Substitutions in a minibinder against a Bacteroidota ribonuclease P protein component

The target is the ribonuclease P protein component from Bacteroidota, possibly a single domain of it.

Target sequence: MSQTFQKTEILKSKTVFGELVQKGASTKKHPFVLLWKKMENSQEFPIRIAFSVSKKRFPLAVDRNAMKRKIREIYRLNKNNWYAKLDANYAVLLIYTSNEKRKTAEMETQLKKVFDLFLSHAEPNC

Starting binder sequence: SREYKRRFRRLLRRYKEVKAKRPPGDEEEEIEEIRLALALRHLYRLLQEEGYDFGLDDPDAAEAVHEFDVDFAQ

Folding the sequences together gives this model.
């Protein structure tokens, strides 16, 4: 599978976002919180995802944009491994909750852990 | 919009309760506070799209609504 990040992998729906934040399930591995909801509609890819960084913790837009870019890159490089393990379709919000910049290797380790928890909770019999 | 305003007020009350009672290091309450902030942000933006500037005269509402930068809509 291509590792490019397609527009059909982006969570765009405000309605789905609202349902996700109000009713979705959650899992956590510091510095990440992951919200997720199983989707009943067909999707080209198993996950539609959005990313969030705290303005309170990163007041400068340049720092938030740099953090989001780093998180998206880690996701882009790993997503096909997670897609291969999913039988259903999901909406996901990935939230960075630390006030610290962290090395990419540490962020990748923890992001993999939070996705492993998501996989185990979303599809426990797989 | 009347339904959105009602939900906003309800979620704001819950947000204040969670903030006031959150024990240090309680993972479940931290997640609940984050979800409430994001839900308040969502409702505020829906009201804003209808032309209302609703709810931000409350400092806790302003804090919650502005807490997170979300990168999902292009």
């Amino acid at each position: 599978m291509s590792q490019t990040f397609q527009k059909t992998e982006i969570l765009k729906s405000k309605t789905v976002f609202g349902e996700l934040v109000q009713k979705g399930a959650s899992t956590k591995k510091h510095p990440f919180v992951l919200l997720w909801k199983k989707m009943e509609n067909s999707q080209e890819f198993p996950i539609r995802i959005a990313f969030s960084v705290s303005k309170k913790r990163f007041p400068l837009a340049v720092d938030r944009n740099a953090m989001k870019r780093k998180i998206r890159e880690i996701y882009r490089l790993n997503k096909n491994n997670w897609y291969a393990k999913l039988d259903a379709n999901y909406a996901v919000l990935l939230i960075y909750t630390s006030n610290e910049k962290r090395k990419t290797a540490e962020m990748e380790t923890q992001l993999k852990k939070v996705f492993d928890l998501f996989l185990s909770h979303a599809e426990p019999n797989c | 919009s009347r339904e959105y305003k009602r939900r906003f007020r309800r979620l704001l009350r819950r947000y204040k309760e969670v903030k006031a009672k959150r024990p240090p290091g309680d993972e479940e309450e931290e997640i609940e506070e984050i979800r409430l902030a994001l839900a308040l942000r969502h409702l505020y933006r829906l009201l804003q799209e209808e032309g209302y500037d609703f709810g931000l005269d409350d400092p806790d509402a302003a804090e919650a609504v502005h807490e997170f930068d979300v990168d999902f809509a292009q």

All structures and outcomes described here are computational predictions, and none has been tested experimentally.

The first variant is R35T+A39W+H42Q, in the binder's second helix. R35 hydrogen-bonds to the backbone of target V21, Q22 and G24 and rests against target L35, A39 grazes target V21 and Q22, and H42 lies against target K14, F17 and G18. The variant probably impairs binding. T35 keeps only target L35, Q42 keeps only target G18, and W39 leans on target Q22. The new tryptophan contact may not repay these losses. The starting design remains the incumbent, the best design so far.

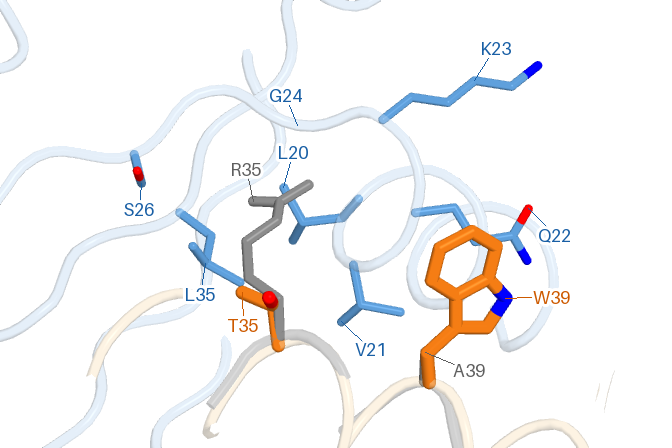
R35T and A39W near target V21, Q22, G24 and L35, with old side chains in gray, new ones in orange and target residues in blue. Here and below, any dashes link polar atoms that lie close in one sampled model; some don't hold up in repeat predictions, and the text doesn't count them.

A39S alone changes the alanine at the edge of target V21 and Q22. Compared with the incumbent, the prediction is equivalent. Serine makes the same marginal contacts, suggesting that either small side chain fits. It is not retained.

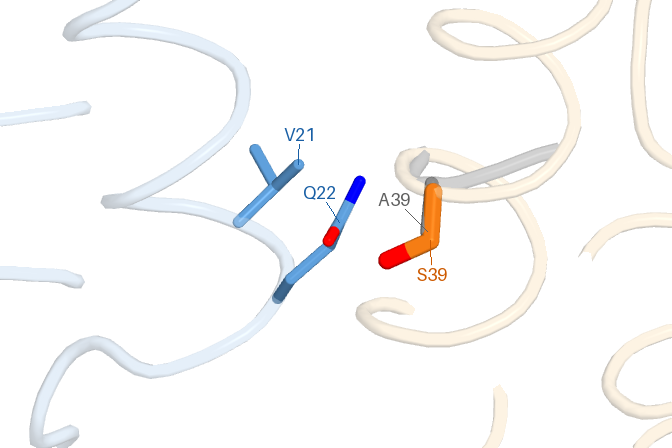
A39S beside target V21 and Q22.

F68S replaces a ring on the binder's short strand that sits against target S54 and I95. It is likely, relative to the incumbent, detrimental to binding. S68 only brushes target V53 and K55, and binder D69 loses its hydrogen bond to target S52. Although binder I34 now reaches target I95, serine is probably too small to fill the space left by the ring.

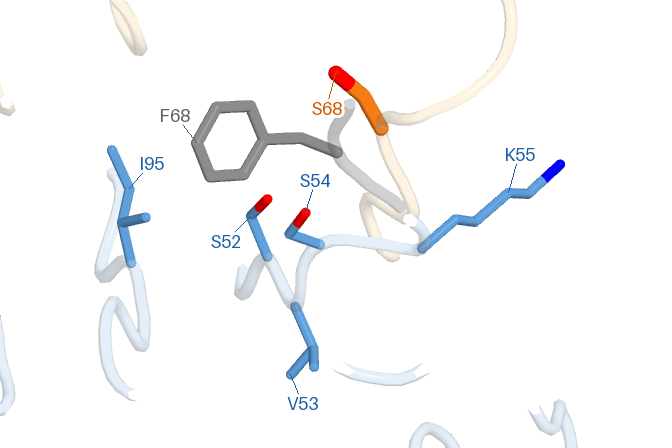
F68S with target S52 to K55 and I95.

F68H+D69F+D71Y changes the same ring and two nearby aspartates. D69 pairs backbone to backbone with target V53 and forms a salt bridge with target R64, while D71 does likewise with target F51 and R72. The variant probably weakens binding. H68 and F69 make only glancing contacts, and Y71 lies against target S52. The backbone pairing and salt bridges disappear, plausibly because aromatic rings cannot replace carboxylates on this positively charged surface.

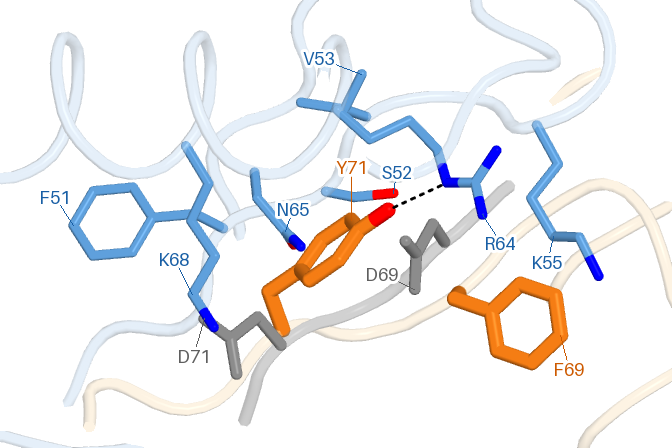
D69F and D71Y among target F51, S52, V53, R64 and K68.

L46M alters a second-helix residue with no consistent target contact. Against the incumbent, the prediction is better. M46 just reaches target K14. A longer, flexible side chain may meet the aliphatic part of the lysine, though so faint a contact explains little. L46M is carried forward.

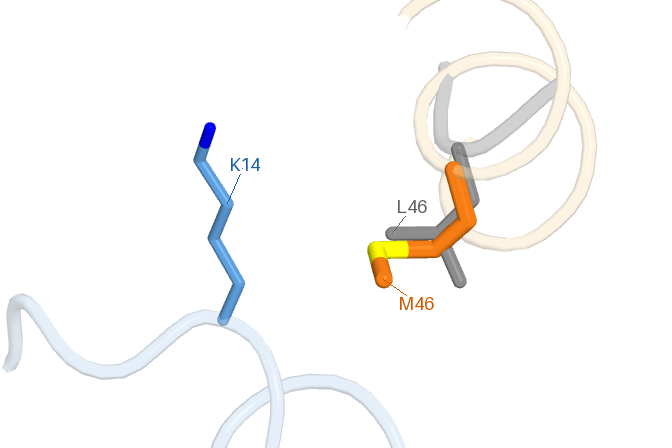
L46M beside target K14.

In R35M+H66F+F72M, the residues replaced are the arginine bonded to the target backbone, a third-helix histidine that skims target K55, and a tail phenylalanine against target L11, F17 and A50. The combination is likely beneficial for binding. M35 gives up the hydrogen bonds and lies against target G24 and L35, F66 still skims target K55, and M72 contacts target K12 and F17. Binder E27 shifts from target K28 to a backbone hydrogen bond with target R57, and binder R7 bonds to target Q22. Removing a positive charge may suit this basic target, but no substitution can be credited individually. All three enter the incumbent.

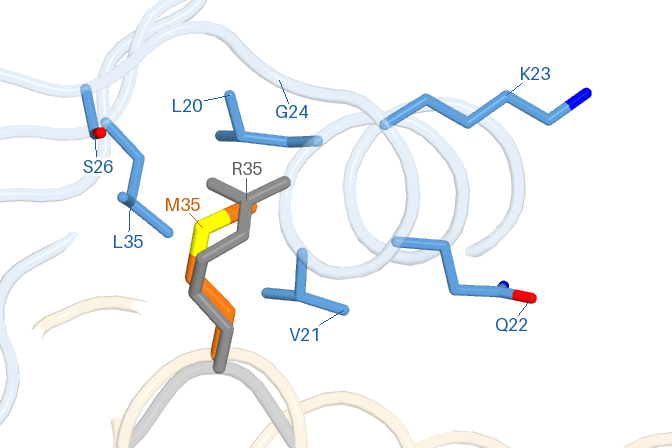
R35M with target V21, Q22, G24 and L35.

M35R+M46Q+F66N changes the methionine at target G24 and L35, the methionine now settled against target K14, and the phenylalanine near target K55. It probably impairs binding. R35 recovers its backbone hydrogen bonds, Q46 leaves target K14, and N66 remains peripheral. Binder E27 and E28 lose their links to target R57 and K28, respectively, while binder E30 regains a salt bridge with target K28. The arginine's hydrogen bonds apparently do not offset the other changes.

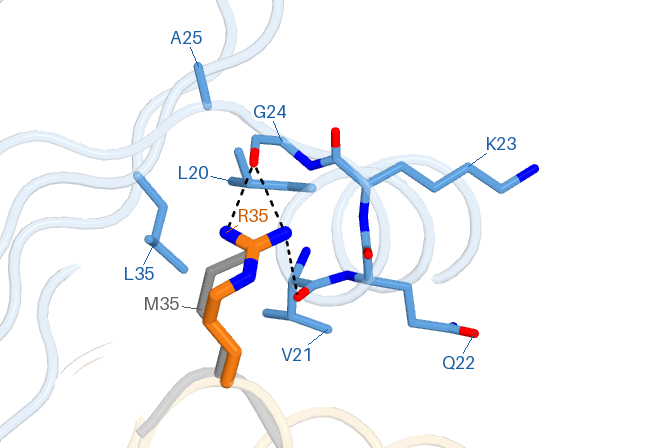
M35R with target V21, Q22, G24 and L35.

E28D+M35Q+F68L involves a loop glutamate that pairs with target K28 and hydrogen-bonds to target H30, together with M35 at target G24 and L35 and F68 at target S54 and I95. The predicted result is far worse than the incumbent. D28 scarcely reaches target K28, L68 loses target I95, and Q35 bonds to the backbone of target V21 and G24. The shorter acid and the missing ring could both contribute.

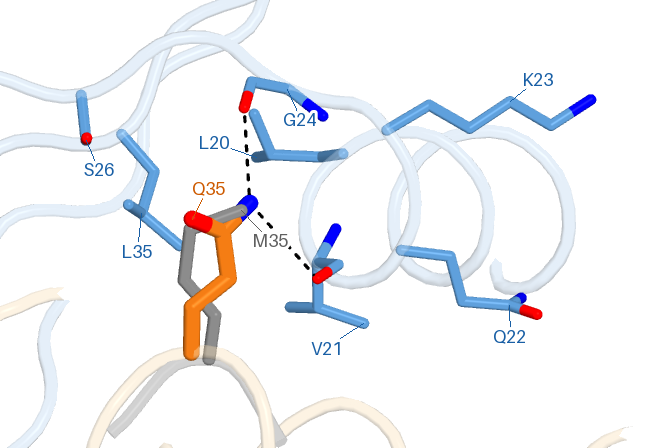
M35Q with target V21, G24 and L35.

L11Q+F66Y+D71W replaces a first-helix leucine grazing target Q22, the phenylalanine near target K55, and the aspartate that engages target F51, K68 and R72. It is likely to be strongly detrimental to binding. Q11 and Y66 have no persistent contacts, W71 turns up at target Q22, and binder M72 leaves target K12 and F17. The tail has moved, plausibly because it has lost its acidic anchor.

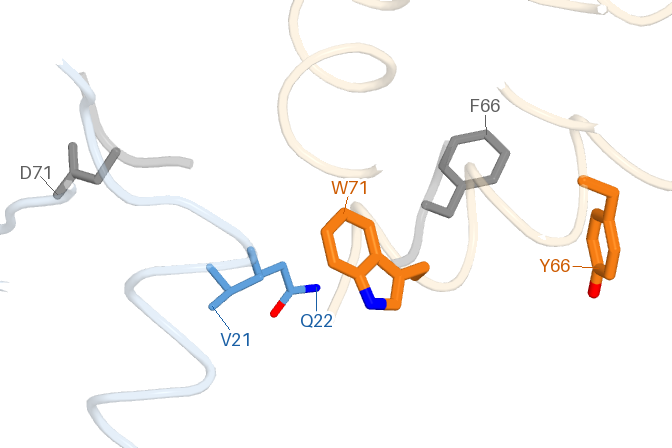
D71W and F66Y near target V21 and Q22, with the old binder superimposed on the new pose.

In L38V+E67R+D71N, the original L38 lies against target V21 and I95, E67 pairs with the backbone of target K55, and D71 forms the salt bridge with target R72. The variant probably impairs binding severely. The backbone bonds survive, but V38 no longer reaches target I95 and N71 loses the salt bridge. Removing two acids and adding an arginine probably works against a basic surface, and the shorter valine may add to the cost.

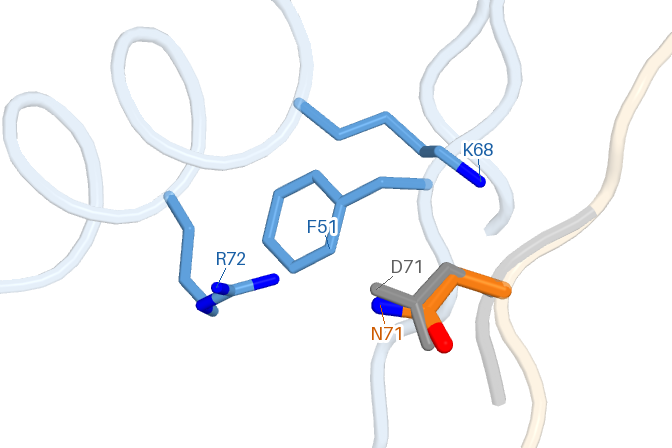
D71N with target F51, K68 and R72.

R7Q+L11Y+E27L changes two first-helix residues facing target Q22, R7 through a hydrogen bond and L11 only loosely, and the loop residue with a backbone hydrogen bond to target R57. The variant and the incumbent are predicted to be about equivalent. Q7 and L27 preserve those bonds, and Y11 lies against target Q22 and hydrogen-bonds to it, while binder I34 loses target I95. Gains and losses may cancel, and the incumbent stands.

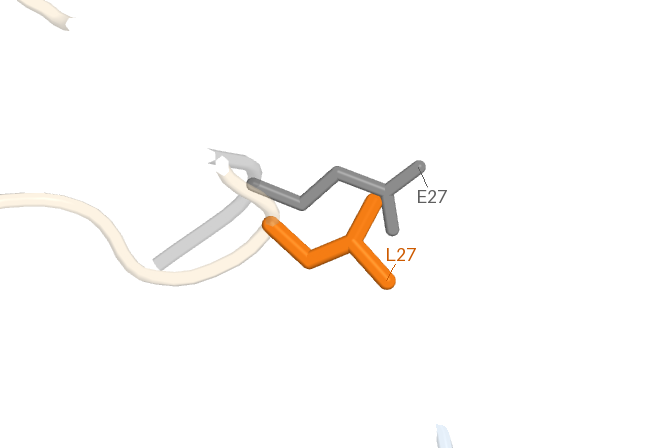
E27L, with no target residue close enough to be drawn.

F68H now tests histidine alone in place of the ring against target S54 and I95. It is likely neutral for binding. H68 exchanges those contacts for a hydrogen bond to target S52, while binder D69 loses its own bond to that serine. Unlike serine, histidine preserves a flat ring, which together with the new bond may be enough. F68 is kept.

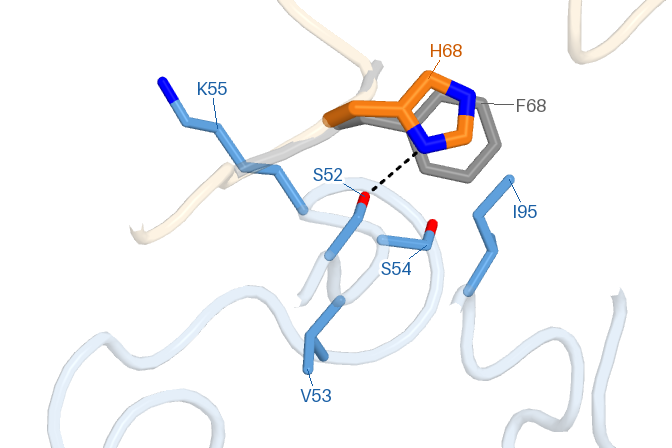
F68H with target S52 to K55 and I95.

E29D+L38K+F68Q alters a loop glutamate paired with target R57 and two hydrophobic residues that share target I95. It probably impairs binding greatly. The variant cannot be placed reliably on the target, so its contacts are unknown. Putting a charge and a polar amide into the hydrophobic center of the interface is a plausible cause.

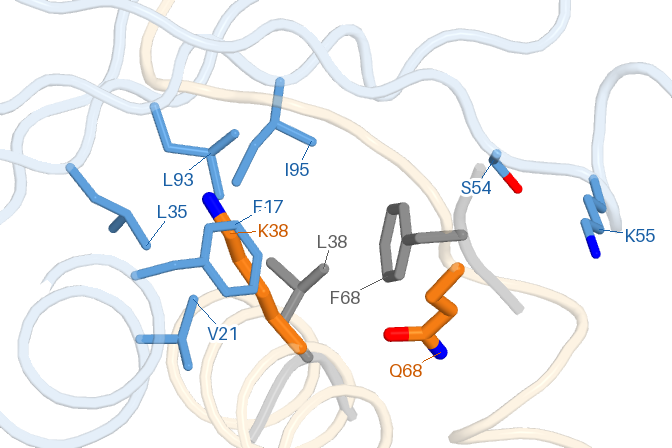
L38K and F68Q near target V21, S54 and I95, with the variant superimposed on the earlier design's pose.

M35R+F68H+M72F replaces the residues against target G24 and L35, S54 and I95, and K12 and F17, respectively. Compared with the incumbent, the prediction is worse. R35 regains its backbone bonds, H68 bonds to target S52, and F72 adds target A50. As before with R35, binder E27 and E28 lose their links to target R57 and K28. Since F68H alone is neutral, suspicion falls on the two reversions, and M35R is shared with another unfavorable variant.

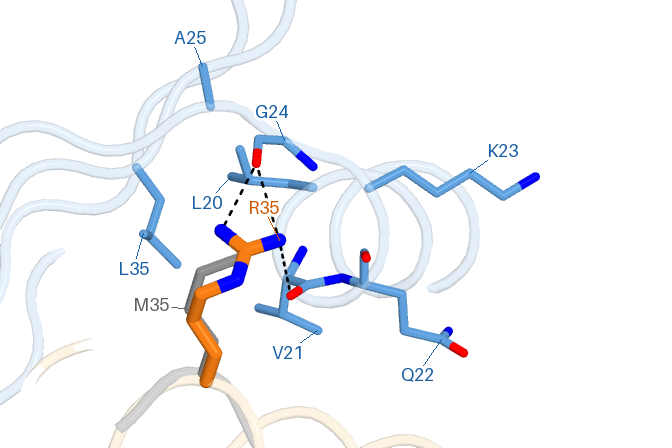
M35R with target V21, Q22, G24 and L35.

E49D shortens a second-helix glutamate that lies along target K14 and forms a salt bridge with it. It is likely neutral relative to the incumbent. D49 keeps the salt bridge without the close packing, suggesting that charge matters more than length here. E49 stays.

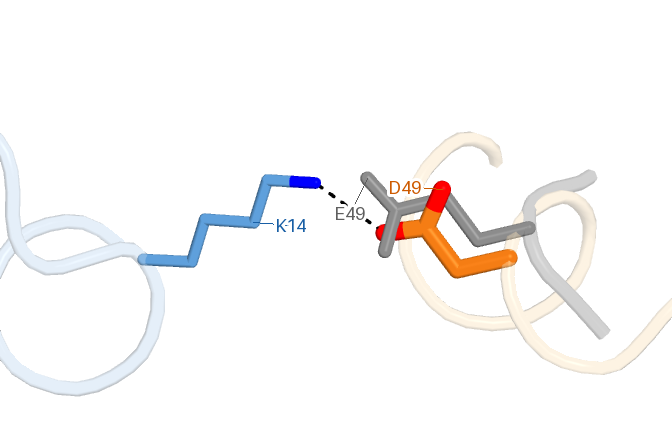
E49D beside target K14.

D69E+V70I+D71E enlarges three consecutive residues: D69, paired with target R64 and K68, V70, against target F17, and D71, paired with target R72. The variant probably impairs binding. All three keep their contacts, so these do not explain the result. Elsewhere, binder L38 loses target I95 and binder M46 loses target K14, which may mean that the bulkier segment displaces the helix a little.

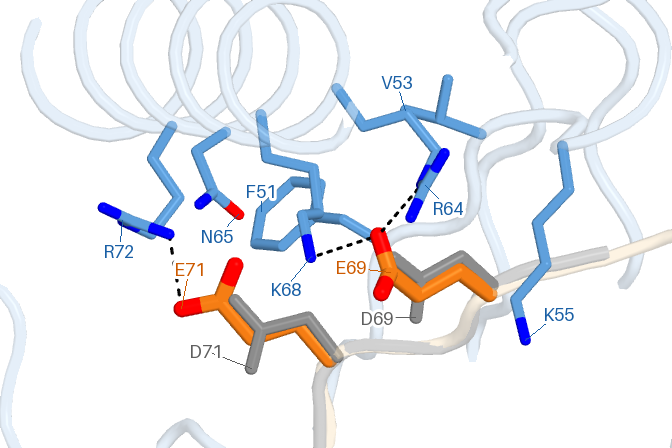
D69E and D71E with target F51, V53, R64, K68 and R72.

L11F+E27P+E67S changes the leucine grazing target Q22 and two loop glutamates with backbone hydrogen bonds to target R57 and K55. Against the incumbent, the prediction is better. F11 makes fuller contact with target Q22, P27 and S67 preserve the backbone bonds, and binder I34 gains target T97. The ring may add useful surface and proline may stiffen the loop, although their effects are not separated. All three are carried forward.

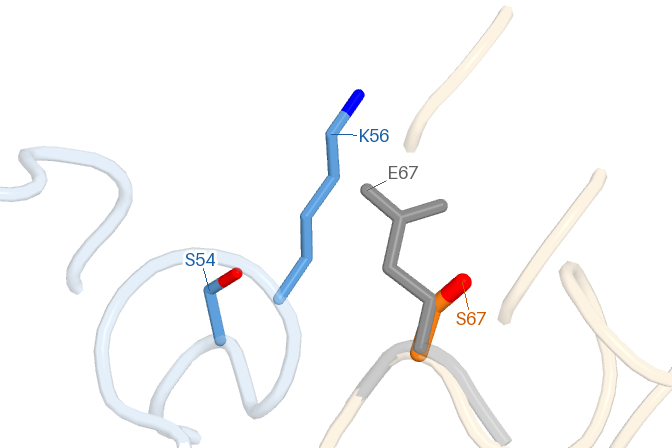
E67S beside target S54 and K56.

R45Y changes a second-helix residue without a lasting target contact. It is likely neutral for binding. Y45 also stays clear of the target, which probably accounts for the result, and it is not adopted.

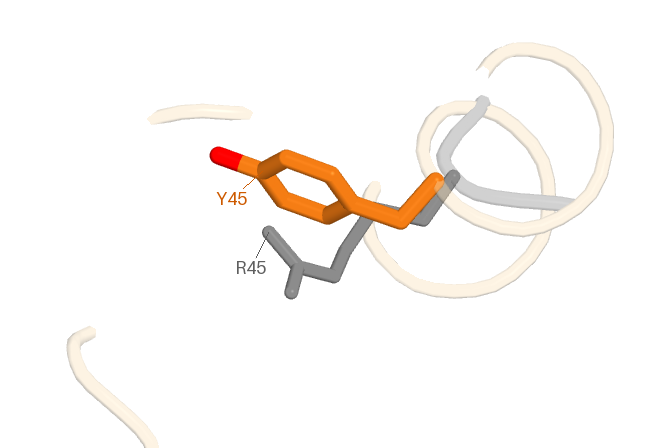
R45Y, with no target residue close enough to be drawn.

The best design overall carries L11F+E27P+R35M+L46M+H66F+E67S+F72M. It is predicted to bind far better than the starting design, and its interface is modelled with confidence.

Final binder sequence: SREYKRRFRRFLRRYKEVKAKRPPGDPEEEIEEIMLALALRHLYRMLQEEGYDFGLDDPDAAEAVFSFDVDMAQ

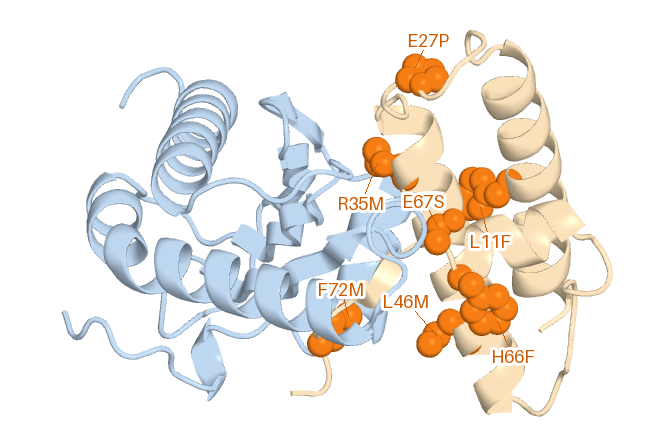
The whole final complex, with the target in pale blue, the binder in pale orange and side chains that differ from the start as orange spheres.

The predictions favor a binder that pairs its backbone with target F51, V53 and K55 and presents acids to the neighboring basic residues. Binder D69 serves target R64 and K68, and binder D71 serves target R72. Every variant that replaces either aspartate fares worse, even with glutamate, although always alongside other substitutions. Binder D26, E28 and E29 meet target R57 and K28, and either acid at binder position 49 suits target K14.

The predictions also favor hydrophobic cover for target F17, V21, V33, L35 and I95, supplied by binder I31, I34, M35, L38, F68, V70 and M72, with binder H42 over target F17 and G18. Binder position 68 does best with a ring, either phenylalanine or histidine. Methionine at binder position 46 is the only substitution shown to help on its own, while M35 and F11 are supported only in combination. Binder positions 27 and 67 bond through the backbone and need not be acidic, and positions 39 and 45 tolerate serine and tyrosine, respectively. The changes to avoid, on these predictions, are serine at binder position 68 and, with less certainty about individual blame, loss of the acids at 69 and 71, a shorter or charged residue at 38, and added positive charge facing this basic target.